Interviewer: The target is a helix-turn-helix domain protein from Clostridium, possibly just one domain of it, and the binder is a nanobody.

Target sequence: MKLCRNLFGDIIKNKRVILNLSQEELVAKLNLLGLEINQSDLSRIESLKRPLYDYELYCFCKILDINIDQFISYDMTTLLSEITMK

Starting nanobody: EVQLQESGGGLVQAGGSLRLSCAASGSISSAIQIGWYRQAPGKQREVVAVILGPDEKDYVDSVKGRFTISRDNAKNTVYLQMNSLKPEDTAVYYCNVRFIGYPSSREWGKGTLVTVSS

Modelled complex:
Amino acid sequence: MKLCRNLFGDIIKNKRVILNLSQEELVAKLNLLGLEINQSDLSRIESLKRPLYDYELYCFCKILDINIDQFISYDMTTLLSEITMK
Amino acid sequence: EVQLQESGGGLVQAGGSLRLSCAASGSISSAIQIGWYRQAPGKQREVVAVILGPDEKDYVDSVKGRFTISRDNAKNTVYLQMNSLKPEDTAVYYCNVRFIGYPSSREWGKGTLVTVSS
């Protein structure tokens, strides 16, 4: 399977760019919150080339003001069938 | 997957308006993000406006107050209303629709050219 376990990296990137934050600025905010990642990690997260762990997503949502609950109601059937069929 | 076709671009004088359309080949009602992006000559494609979830709209600072993103789920169409156009808005404009699932890659259409002359 070539897919990384990262469903939100592109949304994170768009939100960062809209807020006028450089990757270095966002990394600094994440580090202040206690999440130790570097700019290379963020670049790979945003390009969907690195897994995005649940505790990392929490930090991104807090800093970028992303309301994650708006996505919970969406139909996951296609995603789950792709995972389980493999 | 869902195919997208942008239209509505053209040549317009500075201060003018254009309305871009993006026709989707299937339903967009379940999209978790809908966006407009643009690529000026010699530059990278960059986000312009998004709808996140059902109706949370965000814009880059350079277009706030001038551009409005919207969608019509019944017509499977996304729009970008562009008012008070400036020469720096000249670019090829692309739409994109993101569904929940593994985004292996975004499929980009051919885009629609907007040229703003002074």

Where is the site?

Designer: It spans target helices bearing D10 to I18, Q70 and F71, plus nearby loops. Numbering is sequential along each chain, with no antibody scheme, and residues are the binder's unless I call them the target's. All structures and binding outcomes here are computed, and only experiments could confirm them.

Interviewer: The start is our first baseline. Is G53N/Y59F predicted to bind more tightly or more loosely?

Designer: G53 in CDR2 grazes target Q70, F71 and Y74, and Y59 grazes target I18. More loosely, by prediction. N53 hydrogen-bonds to target Q70, but I32 and L52 leave target F71, and A31 loses its backbone bond to target Y74. A side chain at 53 may crowd its neighbors.

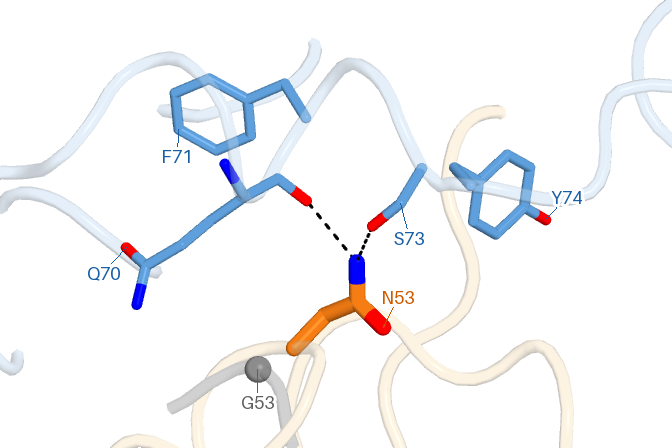
G53N near target Q70, F71 and Y74, with the old side chain gray, the new orange and target residues blue. Only one of the repeated predictions is pictured each time, with dashes for its possible hydrogen bonds; only those that persist from model to model count as bonds in the text.

Interviewer: Is S29V/I100M expected to be worse at binding than the baseline?

Designer: S29 in CDR1 brushes target Y74, and I100 in CDR3 rests against target M76. No, the predictions are comparable. V29 stays peripheral, while M100 also reaches target L79 without evident benefit. Neither edit is kept.

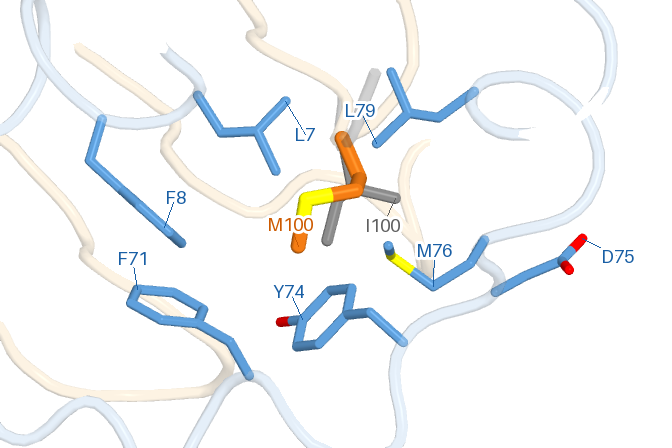
I100M near target M76 and L79.

Interviewer: What's the verdict on R98L/I100F?

Designer: R98 in CDR3 forms a salt bridge with target D10 and bonds to target L7's backbone; I100 meets target M76. Unfavorable: predicted binding is weaker. F100 adds target L7, F8 and F71, but leucine makes neither polar bond. The extra packing probably cannot repay that loss.

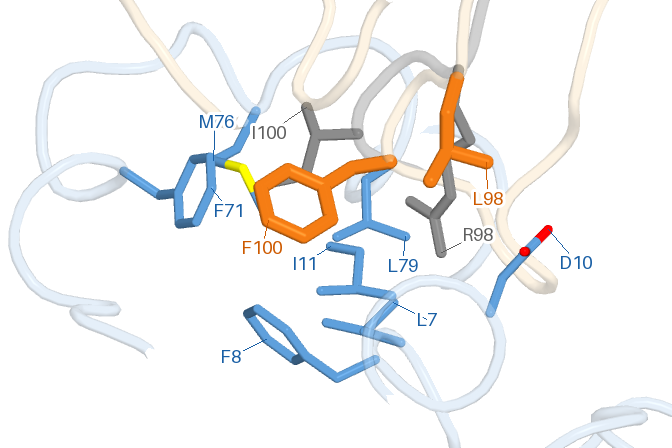
R98L and I100F near target L7, F8, D10 and F71.

Interviewer: Does S30L/V50Y sacrifice predicted binding strength?

Designer: S30 in CDR1 skims target Y74, and V50 in CDR2 sits against target I18. Yes, modelled strength drops. L30 leans on target Y74 and Y50 adds target N14, but D58 loses its salt bridge to target K15 and P103 leaves target L48. The added bulk may disturb the fit.

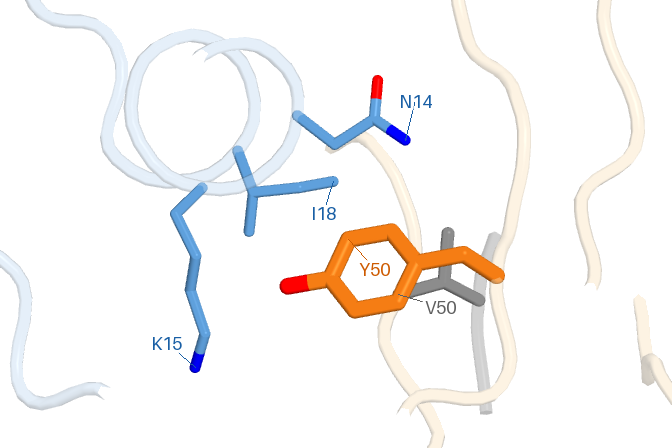
V50Y near target N14, K15 and I18.

Interviewer: Weaker or stronger: the mutant with S30T/G53T?

Designer: Both old residues lightly touch target Y74, and G53 also skims target Q70 and F71. Far weaker, as computed. The threonines gain backbone bonds to target Y74 and Q70, but A31 loses its bond and I32 leaves target F71. These losses echo the G53N mutant, again suggesting crowding.

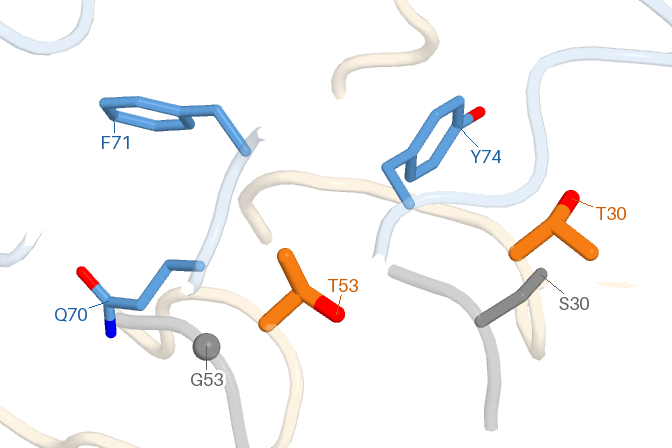
S30T and G53T near target Q70, F71 and Y74.

Interviewer: How would binding shift with A31I/P103L?

Designer: A31 in CDR1 bonds through its backbone to target Y74, and P103 in CDR3 rests on target L48. It is expected to weaken. I31 keeps the bond, but L103 finds no steady partner. Proline's rigid ring may help position the loop.

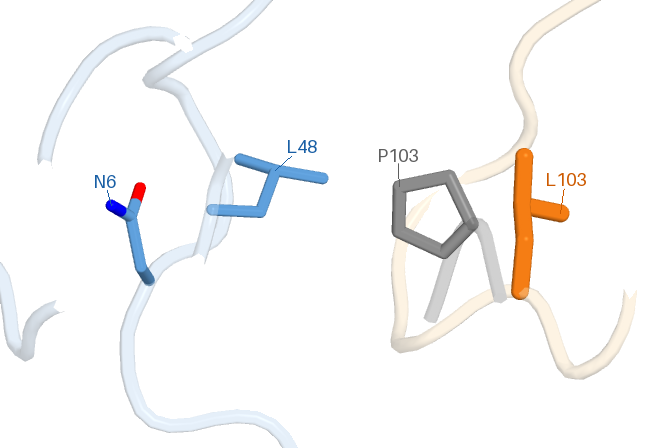
P103L near target N6 and L48.

Interviewer: Is Y59W/G101Q expected to bind more tightly or more loosely than the baseline?

Designer: Y59 brushes target I18, and G101 in CDR3 brushes target L7 and L79. Neither; it is predicted to bind about as well. W59 stays marginal, and Q101 meets target T78 and L79 while P103 leaves target L48, perhaps an even trade. The baseline stays.

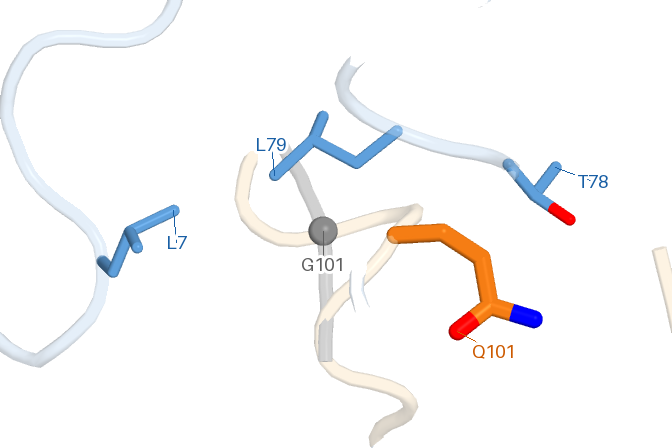
G101Q near target L7, T78 and L79.

Interviewer: Is D58I/Y102A predicted to be a worse binder?

Designer: D58 in CDR2 pairs with target K15 and touches target I18; Y102 in CDR3 lies against target C4. No, modelled binding is comparable. A102 has no steady contact, and both the 56 and 58 salt bridges to target K15 vanish. I58 and L52 pack against that lysine instead, which may compensate. Neither edit is kept.

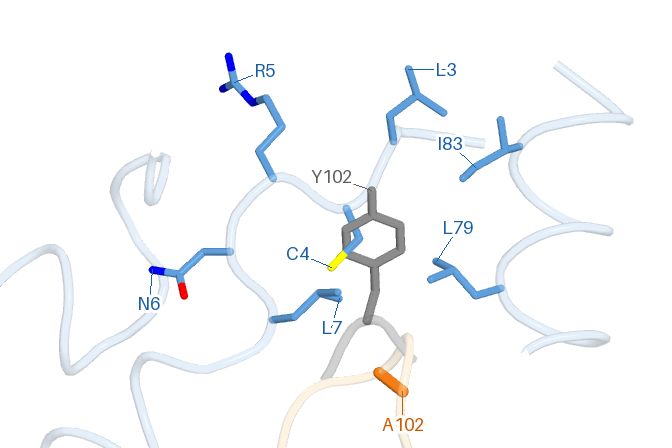
Y102A near target L3, C4 and L7.

Interviewer: What's the binding verdict on Y59I/R98M?

Designer: Y59 grazes target I18, while R98 bonds to target D10 and L7. Very unfavorable: predicted binding is far weaker. The placement is too uncertain to describe contacts, but both mutants lacking R98 suffer, suggesting that its charge and hydrogen bonding matter.

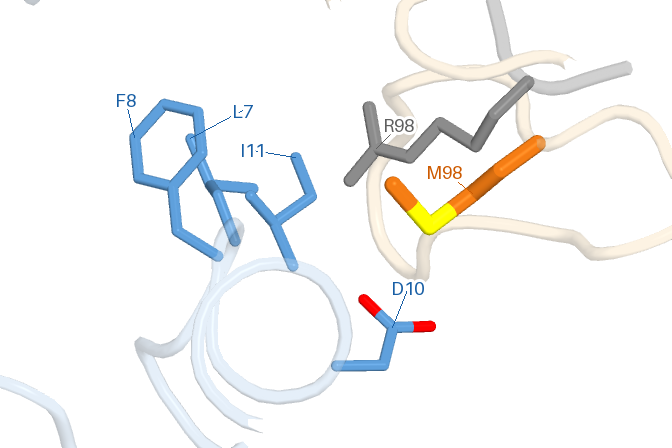
R98M with target L7, D10 and I11.

Interviewer: Does P54K/E56Q give up any modelled strength?

Designer: In CDR2, P54 skims target Q70 and Y74, while E56 pairs with target K15 and hydrogen-bonds to target Q70. No, predicted strength improves, and this becomes the baseline. The backbones of K54, D55 and Q56 all bond to target Q70, and Q56 also bonds to the backbone of target D65 and N67. Removing proline frees a backbone NH, and glutamine can donate hydrogen bonds where glutamate cannot. Either edit could be responsible.

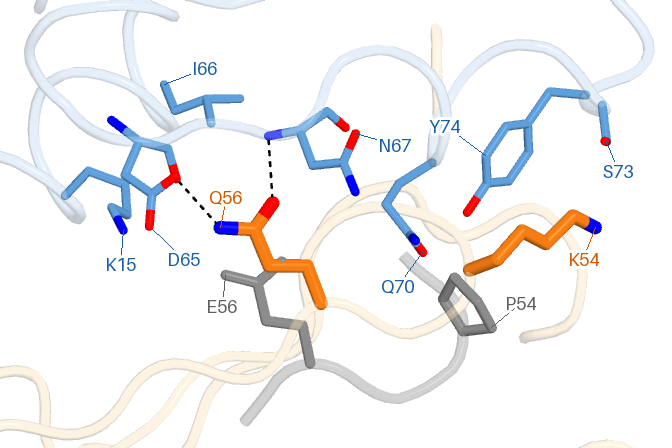
P54K and E56Q near target K15, D65, N67 and Q70.

Interviewer: Weaker or stronger with I32Y/K54N?

Designer: I32 in CDR1 nestles among target I11, F71 and Y74, and K54's backbone holds target Q70. Far weaker in the prediction, with no reliable bound arrangement. Tyrosine may be too large for that hydrophobic spot, though I cannot separate it from K54N.

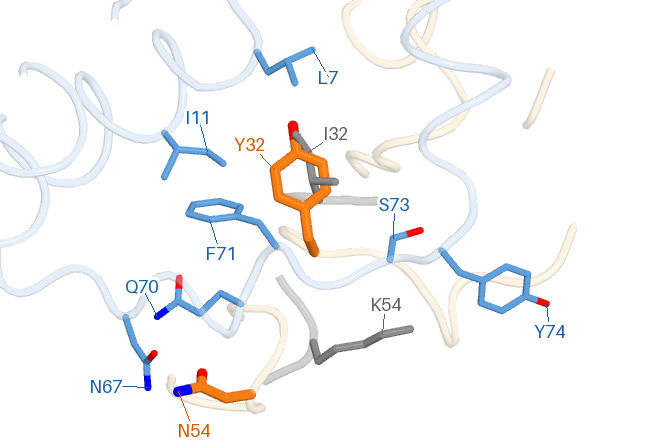
I32Y and K54N with target I11, Q70, F71 and Y74.

Interviewer: How would D58Y/P103Y shift binding?

Designer: D58 lies against target K15 and I18, salt-bridging the lysine; P103 has no steady contact in this baseline. Binding is predicted to weaken. Y58 keeps the packing without the charge pair, Y103 only brushes target K2 and C4, and G53 and K54 each lose a backbone bond. A bulky ring may unsettle CDR2.

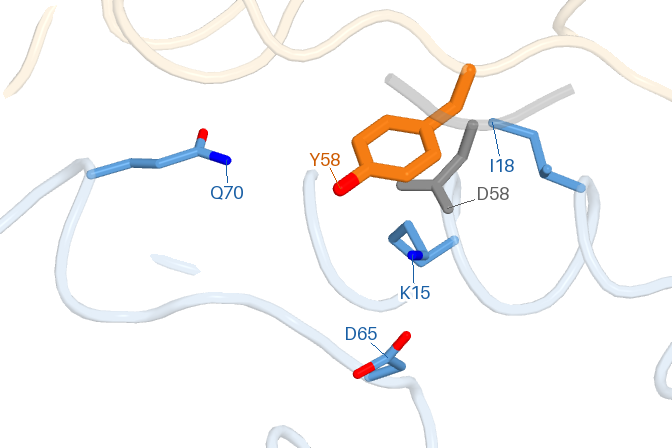
D58Y near target K15 and I18.

Interviewer: Is G53T/I100V predicted to hold the target more tightly or more loosely?

Designer: G53's backbone now bonds to target Y74, and I100 touches target M76. Much more loosely, as modelled. T53 presses on target Q70, V100 meets target L79 and E82, and the binder shifts, pulling A31 and I32 off target Y74. Limited room at 53 could explain it.

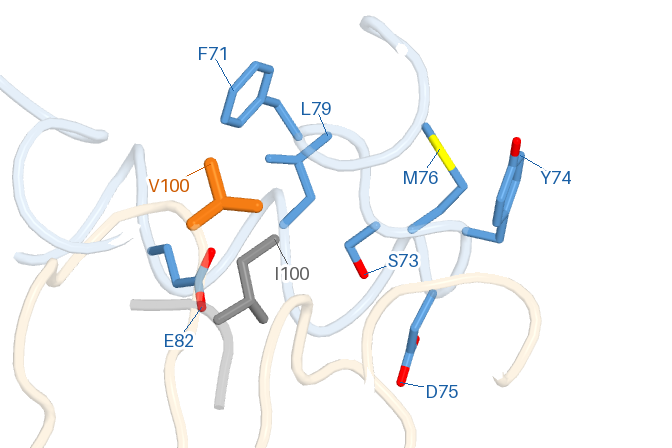
I100V near target M76, L79 and E82.

Interviewer: Is G53S/Y102N worse than the baseline?

Designer: G53 bonds to target Y74, while Y102 now just grazes target E82. Yes, far worse by prediction. N102 remains marginal. S53 bonds to target Q70's backbone, but K54 and Q56 each lose a bond to that residue. Even serine may be too big here.

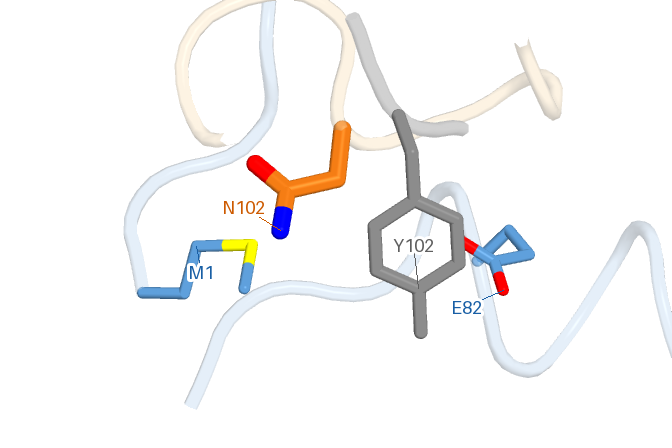
Y102N near target M1 and E82.

Interviewer: What's the verdict on L52F/G53L?

Designer: L52 in CDR2 rests on target I11 and K15, beside G53's bond to target Y74. Unfavorable: computed binding is much weaker. Both new side chains meet target Q70 and F71, but the binder moves, and CDR1 loses contacts with target Y74 and I11. The pair probably overfills the space.

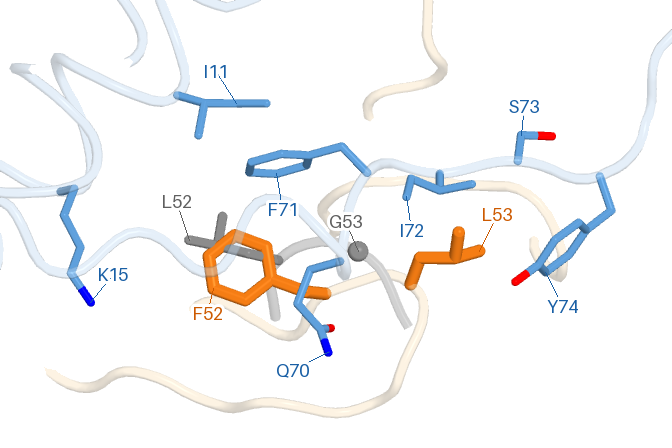
L52F and G53L near target I11, K15, Q70 and F71.

Interviewer: Does S30N/L52I cost any computed binding strength?

Designer: S30 brushes target Y74, and L52 contacts target I11 and K15. No, predicted strength rises, so both edits join the baseline. I52 keeps those partners and adds target F71, V47 and V50 gain target N14, and K54 gains target Y74. N30 only skims target Y74 and D75. Isoleucine's branching may fit better, though no mutant isolates it.

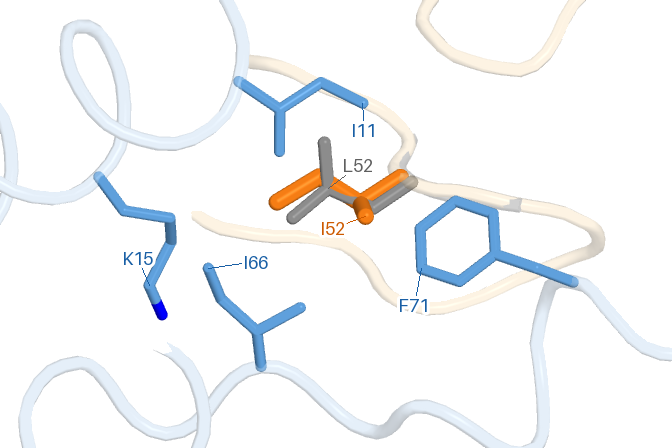
L52I near target I11, K15, I66 and F71.

Interviewer: Weaker or stronger in the prediction: the binder with D58R/I100Y?

Designer: D58 pairs with target K15 and touches target I18; I100 now lies against target Y74 and M76. Far weaker, as modelled, and no dependable placement emerges. Arginine may repel the lysine, and tyrosine's share is unknown.

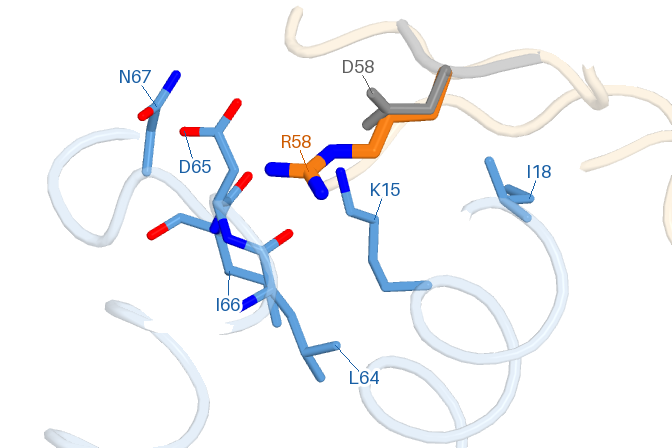
D58R laid onto the earlier design's pose, near target K15, I18 and D65.

Interviewer: How would binding change with A31I/G53S?

Designer: Both old residues bond through their backbones to target Y74. It is expected to weaken greatly. S53 bonds to target Q70 and S73, but I31 has no stable contact and I52 leaves target K15. Once more, new bonds at 53 seem to come at the expense of the surrounding fit.

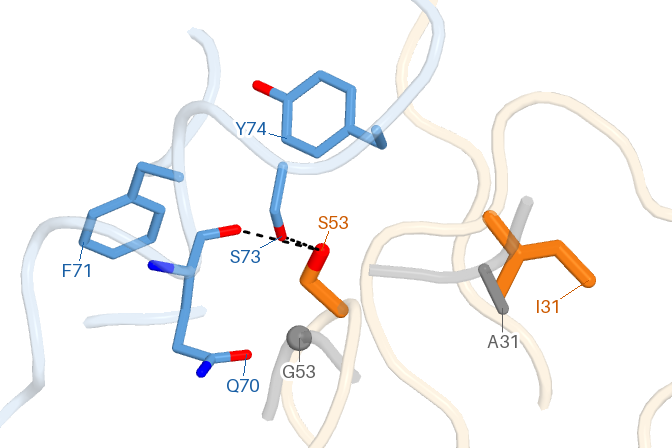
A31I and G53S near target Q70, S73 and Y74.

Interviewer: Is I32L/Q33M expected to bind more tightly or more loosely?

Designer: I32 contacts target I11, F71 and Y74; its neighbor Q33 touches target I11 and hydrogen-bonds to target N14. Neither; predicted binding is about equal, so the baseline stays. L32 keeps both aromatic partners, and M33 packs along target D10, I11 and N14, perhaps offsetting the lost hydrogen bond.

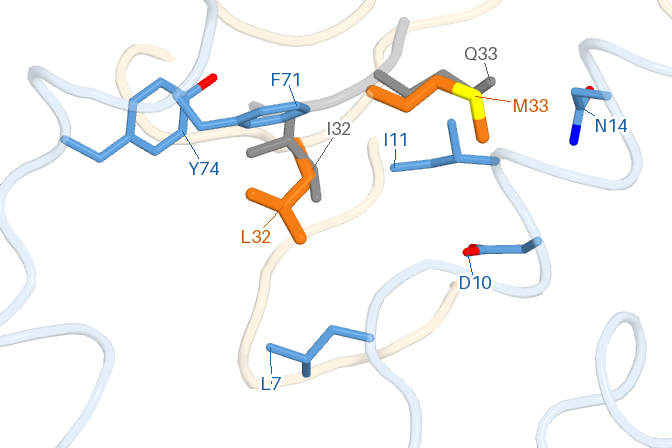
I32L and Q33M near target D10, I11, N14, F71 and Y74.

Interviewer: Which design comes out best overall?

Designer: The one carrying S30N/L52I/P54K/E56Q, which is predicted to bind better than the start, with a confidently modelled interface.

Final sequence: EVQLQESGGGLVQAGGSLRLSCAASGSISNAIQIGWYRQAPGKQREVVAVIIGKDQKDYVDSVKGRFTISRDNAKNTVYLQMNSLKPEDTAVYYCNVRFIGYPSSREWGKGTLVTVSS

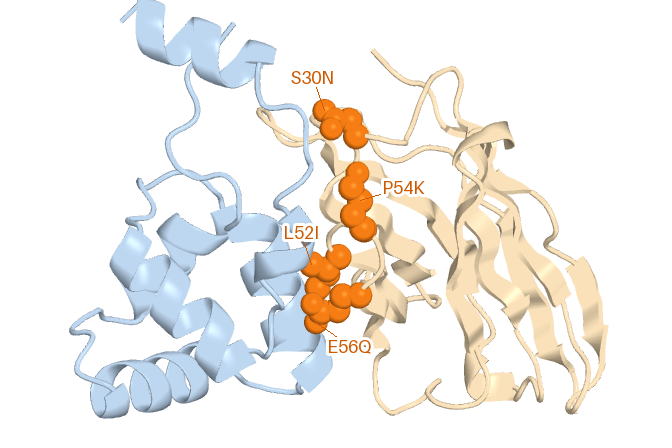
The final complex, with the target pale blue, the binder pale orange and side chains that differ from the start as orange spheres.

Interviewer: What does this target want from a binder?

Designer: The predictions favor medium-sized aliphatic side chains at 32 and 52, against the hydrophobic patch around target I11 and F71. They favor glycine at 53, followed by a loop whose backbone bonds to target Q70, as it does with K54 and Q56. They also favor arginine at 98, facing target D10. In the final model, V47, V50 and V60 cover target I18, while Q33 and framework Y37 bond to target N14.

Aspartate at 58 suits target K15, although isoleucine is tolerated in the starting design. Positions 29, 33, 59 and 100 to 102 each accept some change without predicted gain.

Because the edits come in pairs, blame on any one is an inference. Still, the predictions argue against any side chain at 53, removing the charge at 98, a positive charge at 58, and aromatic bulk at 32, 50, 52 or 58. They give little reward for new contacts that displace the existing packing and backbone bonds.